# Fitting a nanobody to a TRM112-like protein

How can a binder cover oily side chains on a protein surface while also satisfying the charges and backbone polar groups among them? That is the problem posed by this site on the multifunctional methyltransferase subunit TRM112-like protein from Protostomia. The binder is a 122-residue nanobody. Every structure here is computed, and every outcome is a prediction drawn from those structures, not a measurement.

Target sequence: MKLLTHNMLTSNIIKGVTKGFPLKIVAKKVEVKEVDYNAAFIIKTLSRVDWPALHQAAIEVGHGEELPDELGEDFKENDTLLKKIHNALLQVEVIDGDLVCPESGRTFPISNGIPNMLLLEHEVGN

Starting nanobody: QVQLQESGGGLVQAGGSLRLSCAASGTISDDYSMGWYRQAPGKEREFVATIFFIGDTAYADSVKGRFTISRDNAKNTVYLQMNSLKPEDTAVYYCAVYKNFRFGIVGSPDYWGQGTQVTVSS

Numbering runs sequentially along each chain, not by an antibody scheme. Each step makes substitutions in the current lead, the best design so far.

## Step 1

With glycine in place of Asp30 and asparagine in place of Phe103, is the nanobody stronger or weaker than the starting design?

Weaker, by prediction, and no reliable pose emerges. In the current lead, Asp30 in CDR1 forms a salt bridge with target Lys44, and Phe103 in CDR3 hydrogen-bonds backbone to backbone with target Met8. Glycine cannot make that salt bridge, but either substitution could be responsible. Both are dropped.

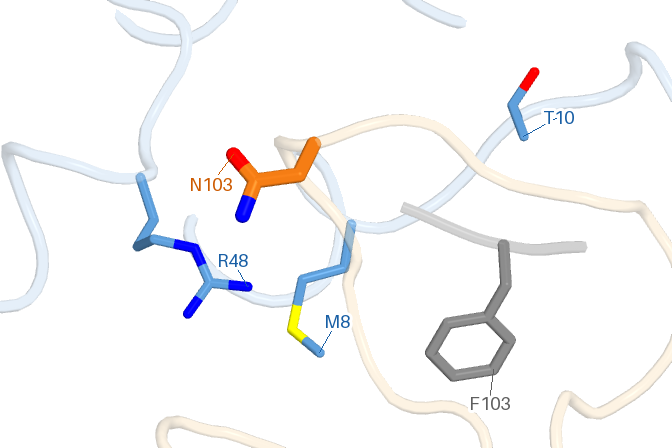
Asparagine (new side chain, orange) in place of Phe103 (old, gray), overlaid on the earlier pose near target Met8, Thr10 and Arg48 (blue). Dashes in these pictures mark polar contacts in a single prediction; the description keeps to bonds found in a majority of the models.

## Step 2

Should we worry that threonine in place of Lys99 and serine in place of Gly104 might wreck binding?

No, they are predicted to enhance it greatly, and this becomes the current lead. Within CDR3, Gly104 only grazes target Thr10. Serine hydrogen-bonds to Thr10 and to the target backbone at Thr10, Asn12 and Ile13, and rests against Ile13. Thr99 brushes target Arg48, whereas the lysine has no stable partner. Packing against target Glu121 and Leu118 is lost elsewhere. A small hydroxyl satisfying a loop's backbone plausibly explains the gain, though neither substitution is tested alone.

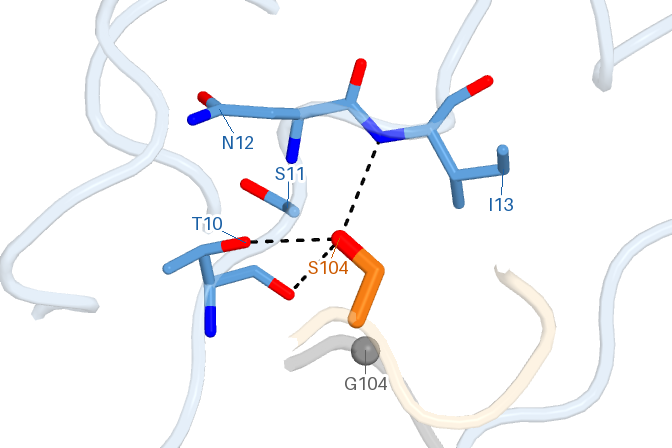
Serine in place of Gly104, with target Thr10, Ser11, Asn12 and Ile13.

## Step 3

Would leucine in place of Phe103 be a setback?

Yes, modelled binding worsens, so phenylalanine stays. Both residues pair their backbone with target Met8 and Thr10. Nearby, the binder's Ser104 loses its bond to the Thr10 backbone and Ile105 gains one, while leaving target Leu9. Binder Phe47 and Ala58 reach target Met117. The ring may help shape CDR3, but these mixed changes give no clear cause.

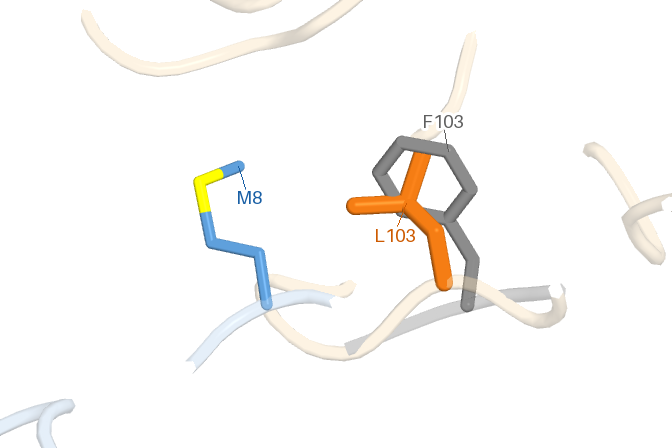
Leucine in place of Phe103, beside target Met8.

## Step 4

Which binds more strongly, the current lead or a variant with glycine in place of Val106?

The variant, by a large predicted margin, and it takes over. Valine in CDR3 lies against target Leu119, while glycine only skims target Ile13. Over in CDR2, Ile54 gains contact with target Leu90. Since removing a side chain helps, the likely benefit is room or backbone freedom for the loop to settle.

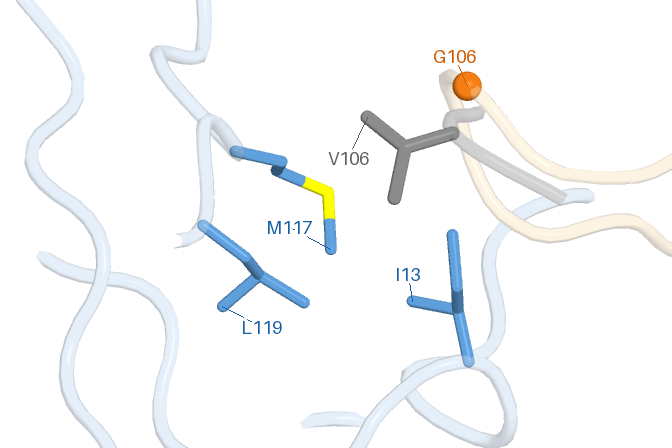
Glycine in place of Val106, with target Ile13, Met117 and Leu119.

## Step 5

Do valine in place of Ile54 and tyrosine in place of Phe103 make a weaker binder?

Yes, weaker in the prediction, and the pair is set aside. Valine keeps isoleucine's contacts with target Lys2, Leu4 and Leu90, and tyrosine keeps the backbone bonds to target Met8 and Thr10. The binder's Asp56 now approaches the like-charged target Glu93, but the contacts do little to explain the decline.

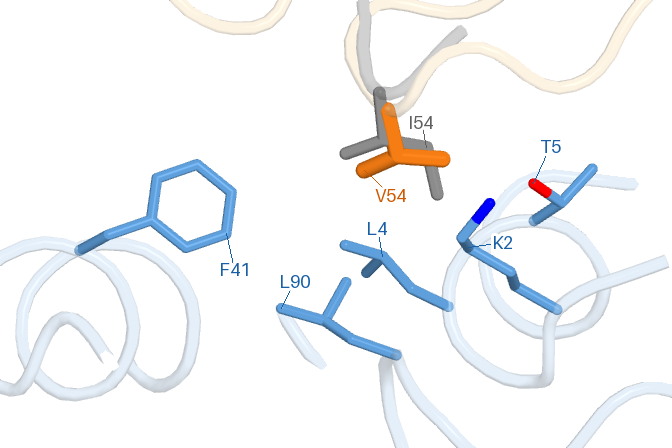
Valine in place of Ile54, among target Lys2, Leu4, Thr5, Phe41 and Leu90.

## Step 6

Is a variant with threonine in place of Phe101, asparagine in place of Arg102 and tryptophan in place of Phe103 stronger or weaker?

Far weaker, as computed, with no dependable pose, so it is discarded. In the current lead, Phe101 lies against target Met8 and Arg48. Arg102 hydrogen-bonds to target Asn7 and the backbone of Asn7 and Arg48, and touches target Met8 and Phe21. The shorter replacements probably cannot span these partners, although three simultaneous CDR3 changes obscure the cause.

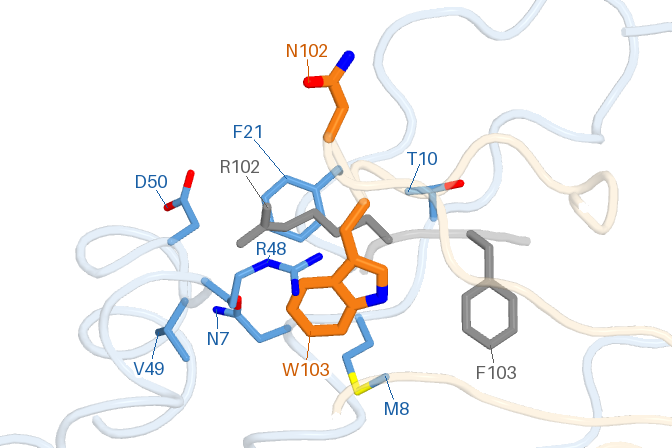
Asparagine in place of Arg102 and tryptophan in place of Phe103, overlaid on the earlier pose near target Asn7, Met8, Phe21 and Arg48.

## Step 7

Is there reason to fear asparagine in place of Asp56 and valine in place of Phe101?

Yes, binding is predicted to worsen sharply, and neither is kept. Asp56 in CDR2 forms a salt bridge with target Lys2 and hydrogen-bonds to the Lys2 backbone and target Thr5. Asparagine merely rests on target Leu4. Val101 loses target Arg48 and hardly reaches Met8. The pose shifts, breaking the bridge from binder Asp30 to target Lys44. Lost polar bonds and lost bulk may both contribute.

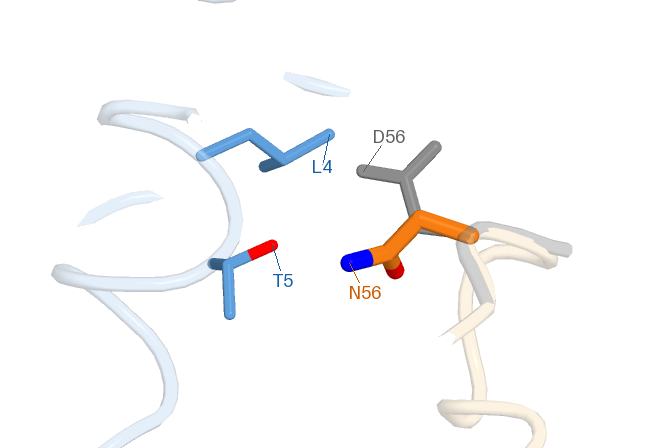
Asparagine in place of Asp56, with the old binder overlaid on the new pose, near target Leu4 and Thr5.

## Step 8

Would lysine in place of Phe52, glutamine in place of Phe101 and asparagine in place of Ser104 set the binder back?

Yes, a long way in the model, which finds no trustworthy pose. The current lead stands. Its Phe52, in CDR2, covers target Thr5, Met8 and Leu9, and Phe101 also meets Met8. Polar replacements presumably suit that oily patch poorly, and asparagine may not reproduce serine's bonds to the target loop. Their separate effects are unknown.

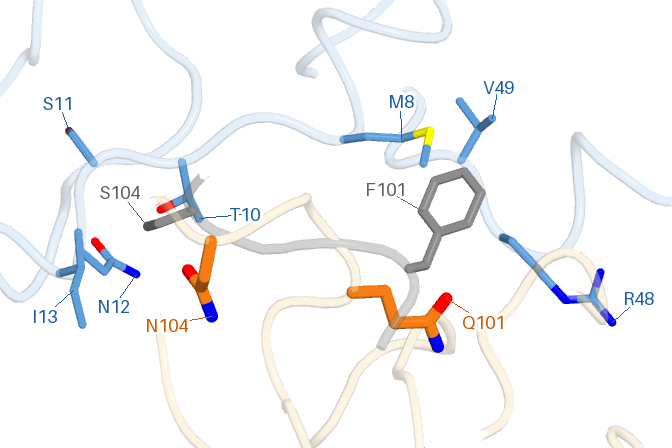
Asparagine in place of Ser104 and glutamine in place of Phe101, with target Met8, Thr10, Asn12, Ile13 and Arg48.

## Step 9

How does a variant with arginine in place of Met34, tryptophan in place of Phe101 and tyrosine in place of Phe103 rank against the current lead?

The current lead is predicted to bind much more strongly, and remains. Position 34 in CDR1 has no lasting target contact either way. Trp101 adds contact with target Leu4, and Tyr103 with target Leu9 and Met117. However, the binder loses Arg102's hydrogen bond to Asn7, Ile54's packing on Leu90 and Asp56's on Thr5. Larger rings may displace their neighbours, or arginine may disturb the nanobody's core.

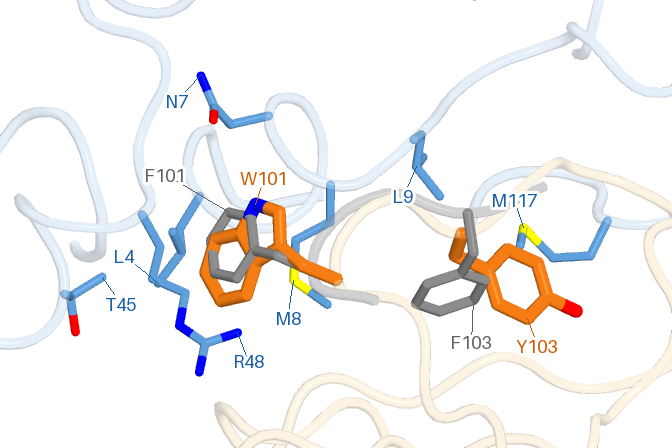
Tryptophan in place of Phe101 and tyrosine in place of Phe103, with target Leu4, Met8, Leu9, Arg48 and Met117.

## Step 10

Do glutamate in place of Ser33, serine in place of Phe52 and aspartate in place of Thr57 weaken the binder?

Yes, greatly by prediction, leaving no credible pose, and all are rejected. Ser33 in CDR1 grazes target Met8, and Thr57 in CDR2 grazes target Ile114 and Pro115. The variant would put charges beside these nonpolar residues while removing the ring that covers Met8 and Leu9. Any of these could be costly.

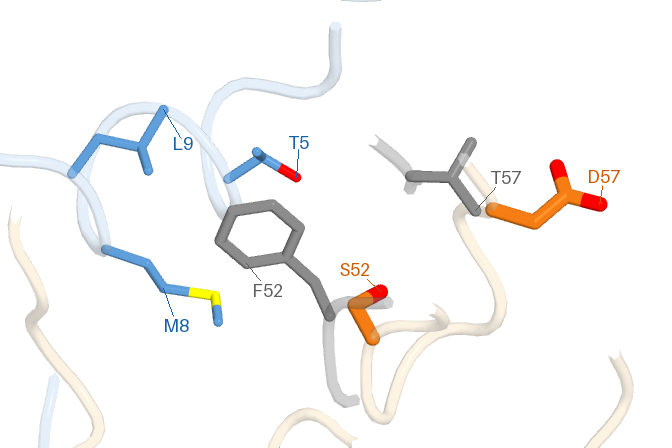
Serine in place of Phe52 and aspartate in place of Thr57, with target Thr5, Met8 and Leu9.

## Step 11

Which describes a variant with histidine in place of Asp56, tyrosine in place of Arg102 and asparagine in place of Phe103: stronger or weaker?

Much weaker, as modelled, without a convincing pose, so the current lead holds. Histidine lacks the carboxylate that engages target Lys2 and Thr5. Tyrosine cannot donate hydrogen bonds as arginine does around target Asn7 and Arg48. Both polar anchors are probably disrupted, though the third substitution may also matter.

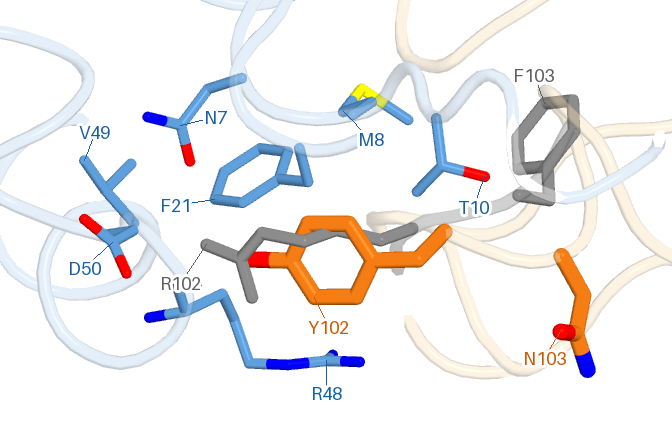
Tyrosine in place of Arg102 and asparagine in place of Phe103, overlaid on the earlier pose near target Asn7, Met8, Phe21 and Arg48.

## Step 12

Should arginine in place of Phe101 worry us?

Yes, predicted binding falls steeply, no reliable pose is found, and phenylalanine stays. This substitution acts alone, removing the ring from target Met8 and Arg48 and offering a positive charge to an already positive neighbour. Together with the earlier variants here, it suggests that this spot prefers a nonpolar ring of phenylalanine's size.

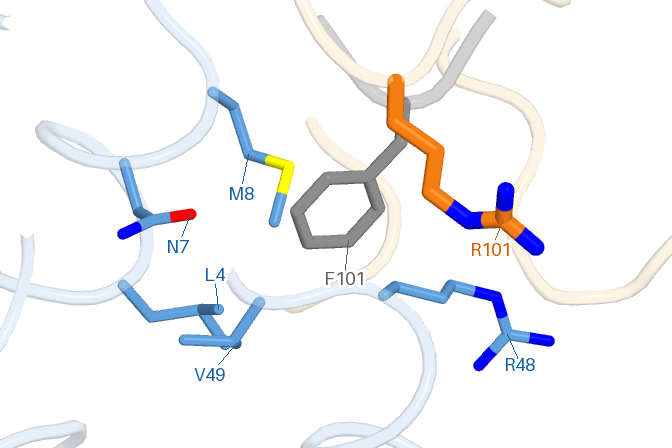
Arginine in place of Phe101, with target Leu4, Asn7, Met8, Arg48 and Val49.

## Step 13

Would isoleucine in place of Ala58 and glycine in place of Asn100 be a move backward?

No, the prediction is more like standing still, and the current lead is retained. Alanine in CDR2 only brushes target Ile114 and Pro115, whereas isoleucine sits against Pro115. Gly100 in CDR3 skims target Arg48, where asparagine has no stable contact. These changes may be too small to matter, or may cancel.

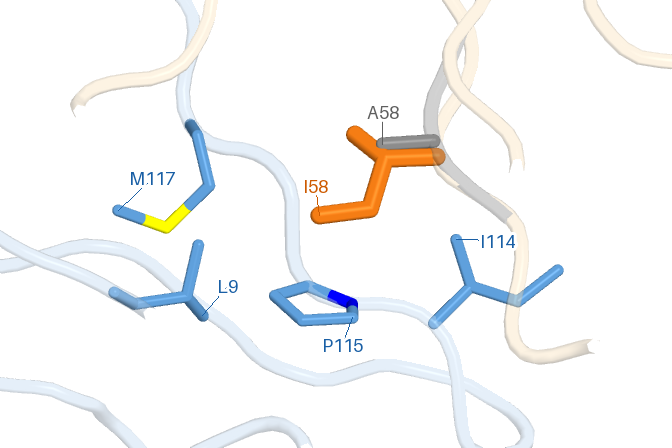
Isoleucine in place of Ala58, with target Leu9, Ile114, Pro115 and Met117.

## Step 14

Which binds more strongly, the current lead or a variant with valine in place of Ile54, isoleucine in place of Ala58 and serine in place of Gly107?

The variant is predicted to be stronger, and becomes the current lead. Ile58 now covers target Pro115 and Met117, a plausible hydrophobic gain. Val54 retains target Lys2, Leu4 and Leu90, and Ser107 in CDR3, like glycine, just grazes target Ile13. Binder Asp56 loses its salt bridge with Lys2 and nears target Glu93. Val54 and Ile58 each appear earlier in variants that bring no gain, so the credit belongs to the combination.

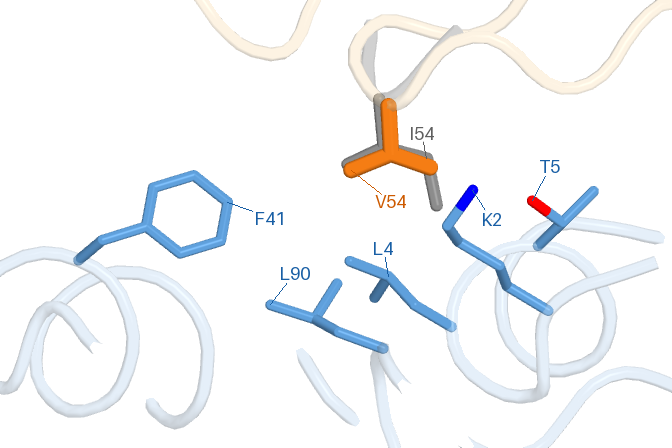
Valine in place of Ile54, with target Lys2, Leu4, Thr5, Phe41 and Leu90.

## Step 15

Do serine in place of Asp31 and aspartate in place of Phe103 yield a weaker binder?

Yes, weaker as computed, and both are dropped. Asp31 in CDR1 forms a salt bridge with target Arg48, which serine only brushes. Asp103 keeps the backbone bonds to target Met8 and Thr10. Despite small gains elsewhere, binder Phe53 leaves target Leu4 and Met8, and Arg102 leaves target Asp50. Lost charge pairing and looser packing may share the blame.

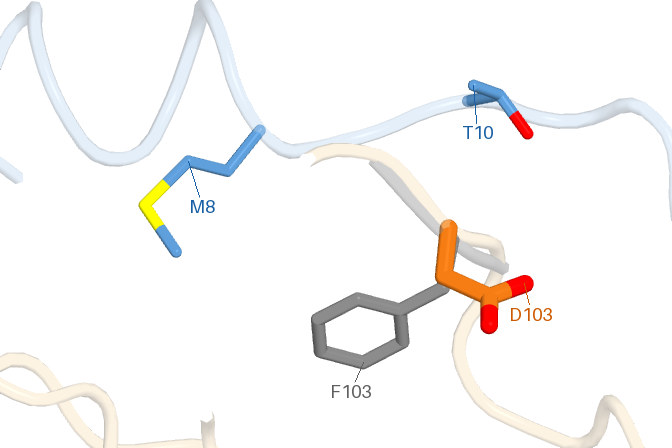
Aspartate in place of Phe103, beside target Met8 and Thr10.

## What this target wants

The best design comes from step 14 and is predicted to bind far better than the start, with a confidently modelled interface. It carries Val54, Ile58, Thr99, Ser104, Gly106 and Ser107.

Final nanobody: QVQLQESGGGLVQAGGSLRLSCAASGTISDDYSMGWYRQAPGKEREFVATIFFVGDTIYADSVKGRFTISRDNAKNTVYLQMNSLKPEDTAVYYCAVYTNFRFSIGSSPDYWGQGTQVTVSS

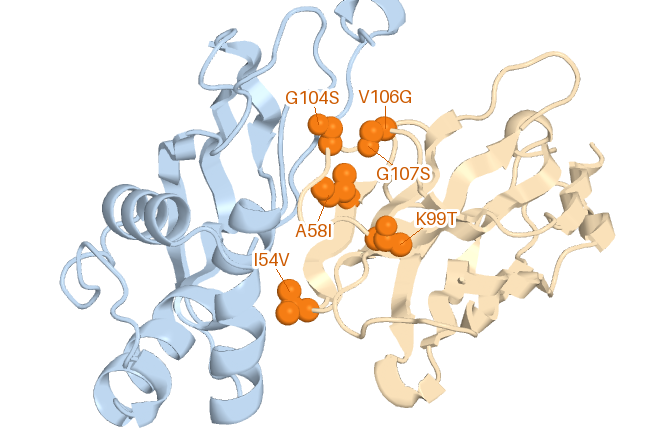
The final complex, with the target pale blue, the binder pale orange and side chains that differ from the start as orange spheres.

The predictions favor phenylalanines at binder positions 52, 53 and 101 around target Met8, with aliphatic side chains at 54, against target Leu4 and Leu90, and at 58 and 105, against target Met117. Phenylalanine is also preferred at 103, although its listed bonds come from the backbone.

Around that core, the favored designs keep Asp30 and Asp31 opposite target Lys44 and Arg48, Asp56 bonded to target Lys2 and Thr5, and Arg102 reaching the target backbone at Asn7 and Arg48. They place a small hydroxyl at 104, beside the target loop from Thr10 to Ile13, and glycine at 106.

The clearest things to avoid, each tested alone, are arginine at 101, leucine at 103 and valine at 106. Variants that strip the polar anchors or replace Phe52 also fare poorly in prediction, though always with other substitutions present.